# Antibody mutations against a bacterial CYTH domain-containing protein

Our target is a CYTH domain-containing protein from bacteria.

Target sequence: MGVEIERKFLVDDARWWQLAANEFSYLRQGYISADPKRIVRVRATEKEGFLTIKGISTGAARAEFEYTIPREDAETLLDTLCDNIIAKRRYLVEHARQTWEVDVFLGDNEGLIVAEIELDDENEQFELPGWIGREVTEEEKYYNASLSRRPFKSW

Starting antibody Fv, numbered sequentially along each chain: VH: QVQLVQSGAEVKKPGASVKVSCKASGYTFTDHFMHWVRQAPGQGLEWMGTISPYNGKTNYAQKFQGRVSMTRDTSTSTVYMELSSLRYEDTAVYYCAREIPLRYENGYAYYAGAFDYWGQGTLVTVSS VL: QSVLTQPASVSGSPGQSITISCTGTSSDLGEGNYVSWYQQHPGKAPKLMIYEDSKRPSGVSSRFSGSKSGNTASLTISGLQAEDEADYYCFSQLSGGRNVFGGGTKLTVL

This is the structural model for those sequences.
């Protein structure tokens, strides 16, 4: 666990919805550091908390260290050490034996849907679902840390 | 016009099973999740589960896990709910309800999670 | 017992405004847990009155309005009329595939 390899795509087509089984995780997250060279992110779900440290992206890859922390600690950190909170629903959608994470953003980012796929290899080939749009993997404005500072609705 | 027409009332003994149908018309059957909701006499609404008519995938309330099975037949635009090992407390009116899907309008996604059309209800009575 | 708490009953006189609350915990009823409201007359199927916290379906009177603040959703009925006497339920899709109705509120028009 030290390198995250992922690709990001916009979603502007509803066909994925029926594939998601009416089940989502509600995620609240915020940043102790939103600097893209050294991300320090706190995330809370219904059941768990996470502390995540990410390095700078190089293409689709970046260093990532993620630790489970008590949910109550994550909520406290979000309330006290994070300035802007991103809230989103995360759906898991299967396509061609790959699991896609489809994030439906809320609040100040409402209207934005981003799909992500995590890869084992930066050059891994995978089948593109018919419901994804333009790839935005390297577009900084679509990074969660950037969205926490410049929400989608403010564009 | 959207219609959800359910099968008729049933009387069952404890330990038996019941299968209720819900036939949909007036819309694209596979575009909408279908939910089952029950209401015991004098009680509130209780969500039982959902099925995607598109791929048949289900999500059941924990309370009914292991006793409920939801299926669909796309050729007849019909969903089914089967409840097994019936108990006296399963006496209720059972409703099917259609979920409003996620929508895209003017470049924005609008969220789902409400039931815009309901079947007429099916009374299932469990008695010895 | 539902995770969404509603008062068991409310009452009002014709022409008044009344509000029905629906309250969850901070971990259950957050920003991403949209609330819908259903009216049910005796012997009838429920009818959708409000969805996405505050939107009205076509054909629902503008006397019905919805809002959500913090962990509490509210259904407000203005200009109360005799036909508004019914049971009212809130509903939300919660994290982890949990879909729940509130316990219901009986509205009596005096």
């Amino acid at each position: 666990m030290g390198v995250e390899i992922e690709r990001k795509f916009l979603v502007d087509d509803a066909r994925w919805w029926q594939l998601a089984a009416n089940e989502f995780s509600y995620l609240r997250q915020g940043y102790i550091s939103a600097d893209p060279k050294r991300i320090v992110r706190v995330r809370a779900t219904e059941k768990e908390g996470f502390l995540t440290i990410k390095g700078i992206s190089t293409g689709a890859a970046r260093a990532e260290f993620e630790y489970t922390i008590p949910r109550e600690d994550a909520e406290t950190l979000l309330d006290t050490l994070c300035d802007n909170i991103i809230a989103k629903r995360r759906y898991l959608v299967e396509h061609a034996r790959q699991t896609w994470e489809v994030d439906v953003f809320l609040g100040d980012n409402e209207g934005l849907i981003v799909a992500e796929i995590e890869l084992d290899d930066e050059n891994e080939q995978f089948e593109l679902p018919g419901w994804i749009g333009r790839e935005v993997t390297e577009e900084e404005k679509y990074y969660n840390a950037s969205l926490s500072r410049r929400p989608f609705k403010s564009w | 016009q959207v219609q959800l027409v359910q099968s008729g009332a049933e009387v069952k003994k404890p330990g038996a099973s019941v299968k209720v149908s819900c036939k949909a018309s007036g819309y694209t059957f596979t575009d909408h999740f279908m939910h089952w909701v029950r209401q015991a006499p004098g009680q509130g609404l209780e969500w039982m589960g959902t099925i995607s008519p598109y791929n048949g995938k289900t999500n059941y309330a924990q309370k009914f896990q292991g006793r409920v099975s939801m299926t669909r037949d796309t050729s007849t635009s019909t969903v089914y709910m089967e409840l097994s090992s019936l108990r006296y407390e399963d006496t209720a009116v059972y409703y099917c309800a259609r979920e409003i899907p996620l929508r895209y309008e003017n470049g924005y996604a609008y969220y789902a999670g409400a039931f815009d059309y309901w079947g007429q209800g099916t009374l299932v009575t469990v008695s010895s | 017992q539902s995770v969404l708490t509603q008062p068991a009953s409310v009452s009002g006189s014709p022409g008044q405004s009344i509000t029905i609350s629906c309250t969850g915990t901070s971990s259950d009823l957050g920003e991403g847990n949209y609330v819908s409201w259903y009216q049910q007359h005796p012997g009838k199927a429920p009818k959708l009155m409000i969805y996405e916290d505050s939107k009205r379906p076509s054909g629902v009177s503008s006397r019905f309005s919805g809002s959500k603040s913090g962990n509490t959703a509210s259904l407000t009925i203005s200009g109360l009329q005799a036909e508004d006497e019914a049971d009212y339920y809130c509903f939300s899709q919660l994290s982890g595939g949990r879909n729940v109705f509130g316990g219901g509120t009986k509205l009596t028009v005096l």

Every structure and binding effect we discuss is a computational prediction, with no laboratory measurement behind it.

## Light-chain Ser95Trp

If we make light-chain Ser95Trp, binding is likely to be far poorer than for the starting design, our template. The serine, in CDR-L3, hydrogen-bonds to the backbone of target Tyr26 and lies against Tyr26 and Glu46. Tryptophan gives up Tyr26 and rests on Glu46 and Lys47, probably because its ring cannot fit where a small hydroxyl does.

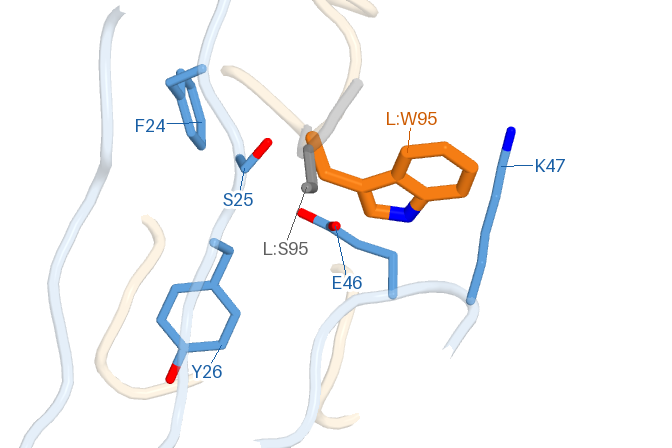
Light-chain Ser95Trp near target Tyr26, Glu46 and Lys47, with the old side chain gray, the new one orange and target residues blue. Each close-up shows one of several predicted models, with close polar atoms joined by dashes; the text counts only contacts that most of the models share.

## Light-chain Ser95Ile

As a variant of the template, light-chain Ser95Ile is predicted to be a much weaker binder. Its placement is too uncertain for us to read contacts. Still, isoleucine has no hydroxyl to offer the target's Tyr26 backbone, so I suspect polarity matters here along with size.

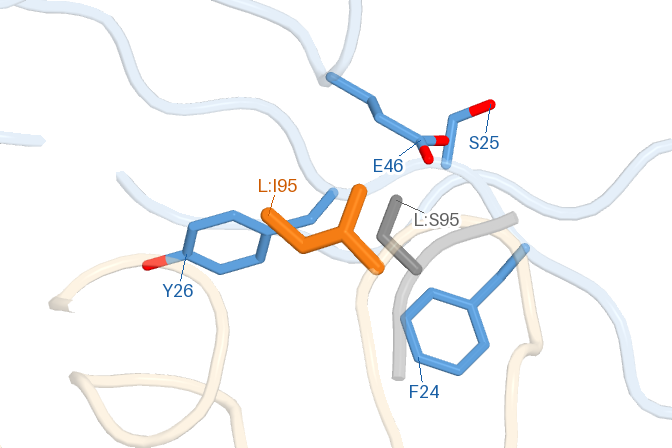
Light-chain Ser95Ile beside target Phe24, Tyr26 and Glu46.

## Light-chain Gly96Leu

With light-chain Gly96Leu in place, the antibody is expected to bind more loosely. Leucine keeps glycine's backbone hydrogen bond with target Phe24 and adds contact with Glu46. But next door, light-chain Ser95 trades its bond to the Tyr26 backbone for one to Glu46. The added side chain seems to shift the loop, and we keep glycine.

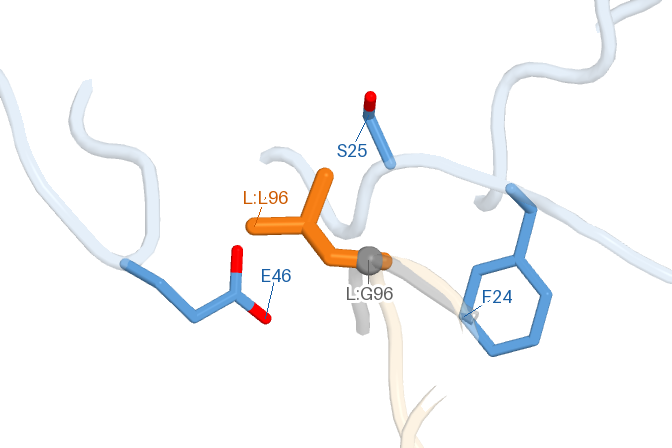
Light-chain Gly96Leu with target Phe24, Ser25 and Glu46.

## Heavy-chain Tyr111Leu

For heavy-chain Tyr111Leu, the predicted binding moves neither up nor down. This CDR-H3 tyrosine has no consistent target contact in the template, whereas leucine reaches Arg89 and Val104 on the target's strands. New contacts, you see, need not bring a benefit. The template stands.

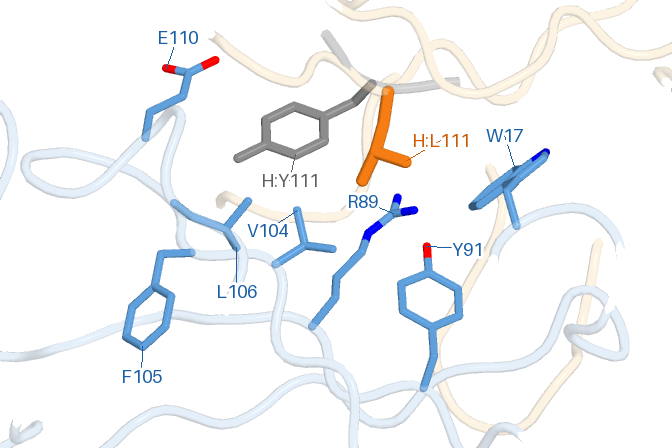
Heavy-chain Tyr111Leu near target Arg89, Val104 and Leu106.

## Light-chain Gln93Ile

Carrying light-chain Gln93Ile, the antibody is impaired in predicted binding. The CDR-L3 glutamine sits against target Phe24. Isoleucine keeps that contact, touches Asn22 and makes a backbone hydrogen bond to Arg89. Meanwhile, heavy-chain Thr50 leaves target Asn22, and light-chain Ser95 again loses its bond to Tyr26. Those losses may outweigh the gains, and glutamine stays.

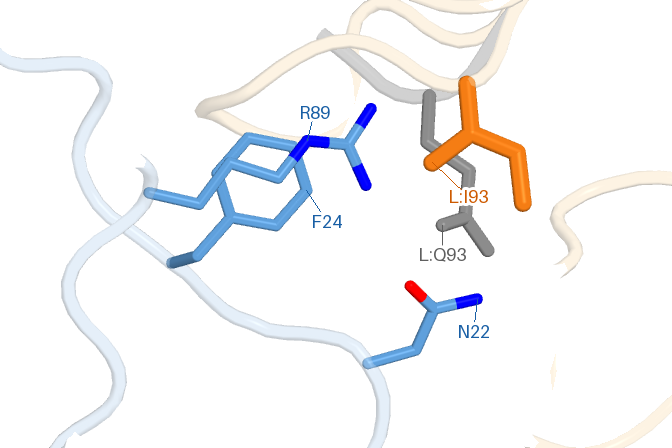
Light-chain Gln93Ile with target Asn22, Phe24 and Arg89.

## Heavy-chain Leu102Tyr

If we make heavy-chain Leu102Tyr, binding is likely to be comparable. The leucine, in CDR-H3, nestles against a hydrophobic patch formed by target Ala14, Trp16 and Trp17. Tyrosine extends that coverage to Ile113, but heavy-chain Ser52, Lys57 and Ala109 lose their contacts with target Gln18, Ala21 and Ile113, respectively. A ring evidently fits, though this one earns no place in the template.

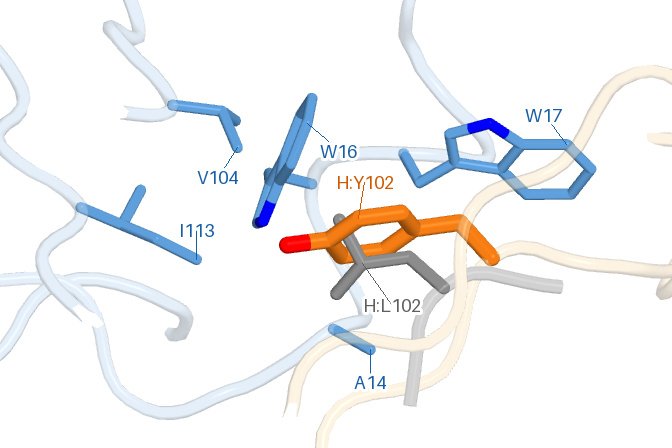
Heavy-chain Leu102Tyr among target Ala14, Trp16, Trp17 and Ile113.

## Light-chain Leu94Ala

Light-chain Leu94Ala is modelled as a weaker binder than the template. Both side chains only graze target Phe24, so direct contact explains little. Elsewhere, light-chain Glu52 comes close to target Glu110, pairing two negative charges. Perhaps leucine helps hold CDR-L3 in shape, and we retain it.

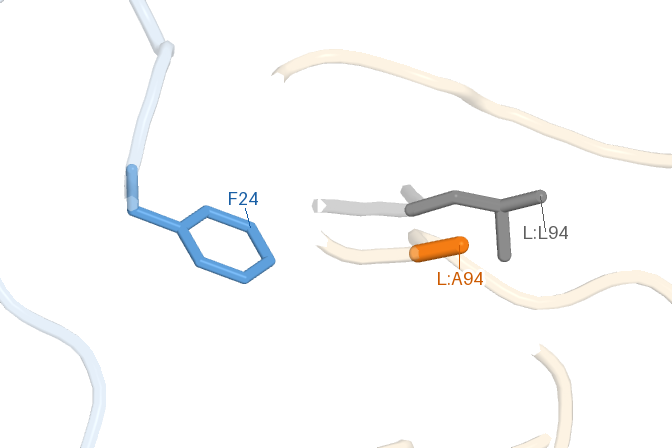
Light-chain Leu94Ala near target Phe24.

## Heavy-chain Leu102Phe

With heavy-chain Leu102Phe in place, the antibody is expected to bind more tightly, and this becomes our template. Phenylalanine keeps leucine's contacts with target Ala14, Trp16 and Trp17 and adds Ile113. It comes out ahead even though heavy-chain Ser52 lets go of Gln18 and heavy-chain Ala109 of Ile113.

Now, tyrosine reaches those same residues without a gain. My inference is that the patch rewards a broad nonpolar ring, while tyrosine's hydroxyl carries a cost, perhaps from shedding water without finding a partner.

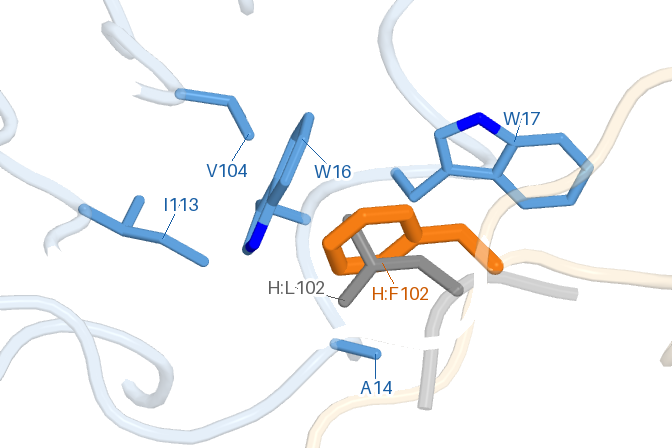
Heavy-chain Leu102Phe among target Ala14, Trp16, Trp17 and Ile113.

## Heavy-chain Gly107Thr

For heavy-chain Gly107Thr, predicted binding goes down, so we keep glycine. Either residue at this CDR-H3 position merely brushes target Gly111. Farther away, heavy-chain Phe102 gains contact with Val104, while light-chain Arg98 loses its salt bridge to Glu46. A branched side chain may restrict the loop's shape, but the local contacts do not settle the cause.

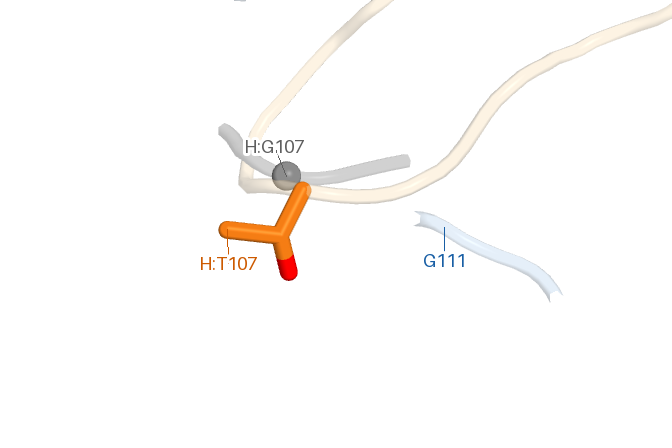
Heavy-chain Gly107Thr near target Gly111.

## Heavy-chain Met34Ile

Carrying heavy-chain Met34Ile, the antibody improves in predicted binding, and we take it forward alongside Phe102. Neither methionine nor isoleucine makes lasting contact with the target, so contacts cannot explain the gain. This CDR-H1 position usually faces into the antibody's core. Isoleucine might steady the loop and its neighbor, heavy-chain Phe33, which lies on target Trp17 and Asn22.

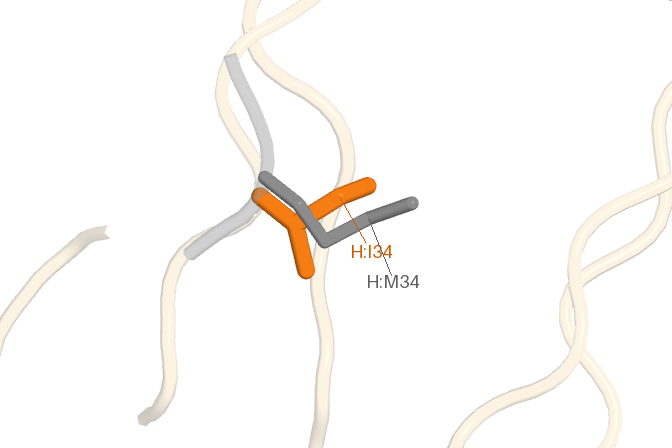
Heavy-chain Met34Ile, with no target residue close enough to be drawn.

## Light-chain Ser95Arg

If we make light-chain Ser95Arg, binding is likely to be far poorer. In the current template, serine hydrogen-bonds to both the target's Tyr26 backbone and Glu46. You might expect arginine to pair with that glutamate. It touches both residues, but loses the bonds, forms no salt bridge and brings its positive charge near target Arg28. As with tryptophan and isoleucine, a larger side chain seems unable to reproduce serine's close polar fit.

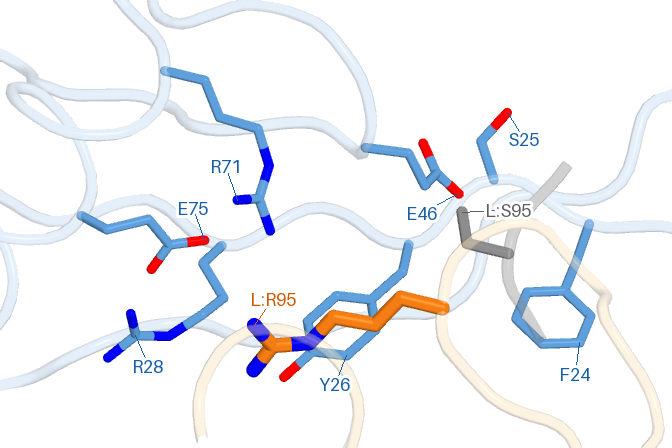
Light-chain Ser95Arg with target Tyr26, Arg28 and Glu46.

## Heavy-chain Ala112Met

As a variant of the template, heavy-chain Ala112Met is predicted to be a much weaker binder. The alanine, in CDR-H3, tucks against Trp17 on a target helix. Methionine loses that contact, and heavy-chain Glu99 and Pro101 come away from Trp17 too. The longer side chain probably crowds the loop off the tryptophan, so alanine stays.

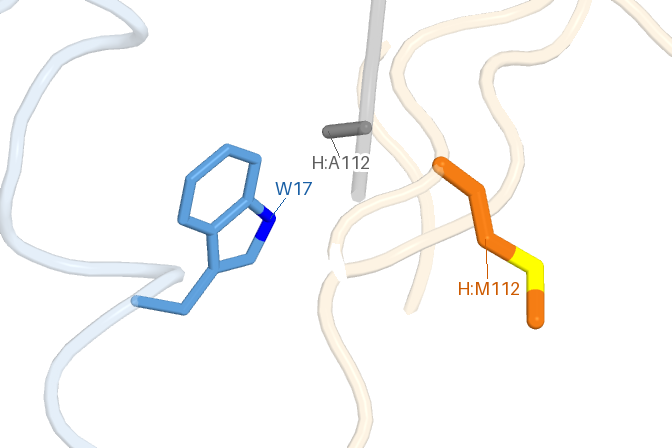
Heavy-chain Ala112Met beside target Trp17.

## Heavy-chain Tyr111Phe

With heavy-chain Tyr111Phe in place, the antibody is expected to bind as before. In this template, the tyrosine does rest on target Val104 and Leu106. Phenylalanine keeps both and adds Arg89, while light-chain Gln93 loses a hydrogen bond to Asn22. Taken with the earlier leucine, this suggests that neither hydroxyl nor ring is essential. We leave the template alone.

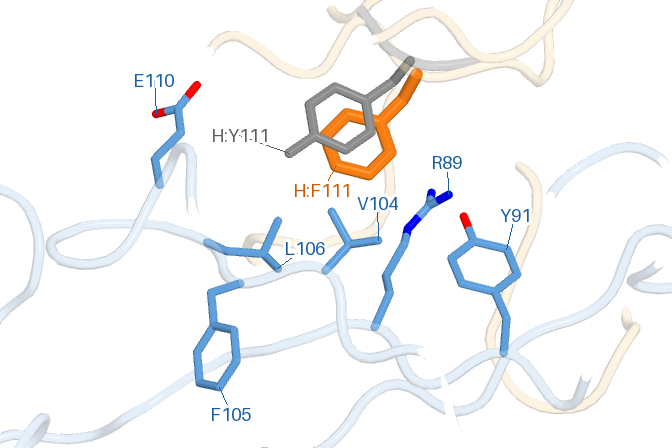
Heavy-chain Tyr111Phe near target Arg89, Val104 and Leu106.

## Light-chain Gly30Ser

For light-chain Gly30Ser, predicted binding holds level. The CDR-L1 glycine hardly reaches target Tyr26, and serine settles against it. However, neighboring light-chain Glu31 loses its backbone hydrogen bond to that same tyrosine. The two changes may cancel, and the mutation is not carried forward.

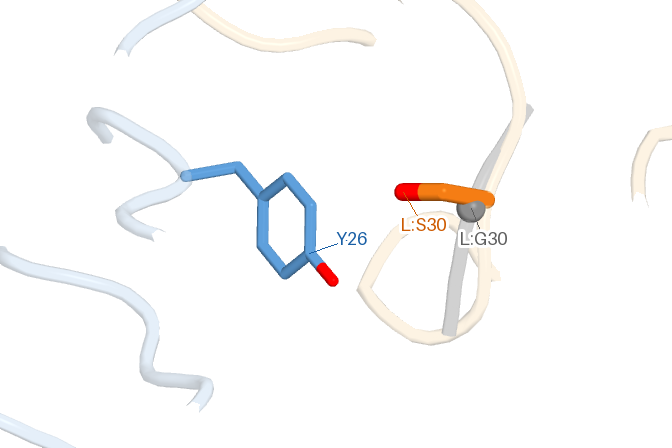
Light-chain Gly30Ser beside target Tyr26.

## Heavy-chain Phe102Val

Carrying heavy-chain Phe102Val, the antibody is severely impaired in predicted binding. Valine still touches target Ala14 and Trp17 but falls short of Trp16 and Ile113, and heavy-chain Ala112 slips off Trp17. Heavy-chain Ser52 and Ala109 recover their old contacts, apparently to little avail. Leucine, tyrosine and phenylalanine all reach Trp16, so valine looks too short for this patch. Phenylalanine stays.

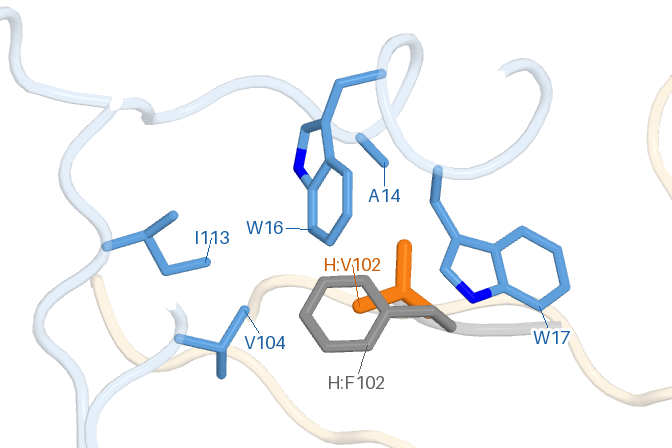
Heavy-chain Phe102Val among target Ala14, Trp16, Trp17 and Ile113.

## Light-chain Gly96Leu on the current template

If we make light-chain Gly96Leu in this background, binding is again likely to be poorer. As before, leucine preserves the backbone bond with target Phe24 and adds Glu46. This time, light-chain Ser95 stops packing against Tyr26, heavy-chain Tyr111 leaves Leu106, and heavy-chain Tyr104 loses its bond to the Gly111 backbone. In both backgrounds, then, leucine disturbs the neighboring serine, which may be why glycine fares better.

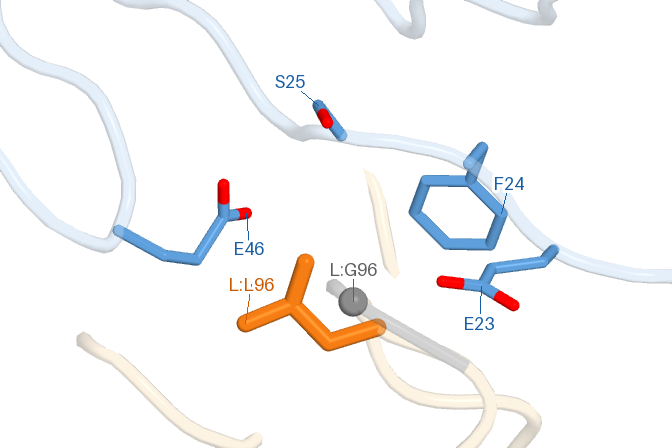
Light-chain Gly96Leu with target Phe24, Ser25 and Glu46.

## Heavy-chain Leu102Phe and Met34Ile together

Our best design combines these two mutations with the original light chain. It is predicted to bind far better than the starting antibody, and its interface is modelled with confidence.

Its sequence is: VH: QVQLVQSGAEVKKPGASVKVSCKASGYTFTDHFIHWVRQAPGQGLEWMGTISPYNGKTNYAQKFQGRVSMTRDTSTSTVYMELSSLRYEDTAVYYCAREIPFRYENGYAYYAGAFDYWGQGTLVTVSS VL: QSVLTQPASVSGSPGQSITISCTGTSSDLGEGNYVSWYQQHPGKAPKLMIYEDSKRPSGVSSRFSGSKSGNTASLTISGLQAEDEADYYCFSQLSGGRNVFGGGTKLTVL

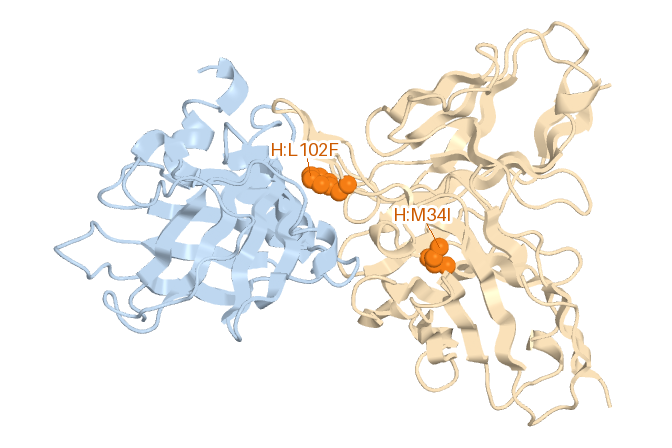
The whole final complex, with the target pale blue, the antibody pale orange and the side chains that differ from the start as orange spheres.

So what does this target want? On the patch formed by its Ala14, Trp16, Trp17 and Ile113, the predictions favor a large nonpolar ring, phenylalanine at heavy-chain 102. Beside it, they favor a small alanine at heavy-chain 112, which lets heavy-chain Glu99 and Pro101 stay against Trp17. Behind the interface, isoleucine is preferred to methionine at heavy-chain 34.

Around target Phe24, Tyr26 and Glu46, the predictions favor small residues and hydrogen bonds to the target's backbone, with serine at light-chain 95 and glycine at 96. They also favor keeping light-chain Gln93, which bonds to target Asn22 in the best design, along with light-chain Leu94 and heavy-chain Gly107. There is more freedom at heavy-chain 111, where tyrosine, phenylalanine and leucine fare alike, and at light-chain 30, which tolerates serine.

The changes they count most heavily against are a bulkier residue at light-chain 95, a long side chain at heavy-chain 112, and one at heavy-chain 102 too short to span the hydrophobic patch.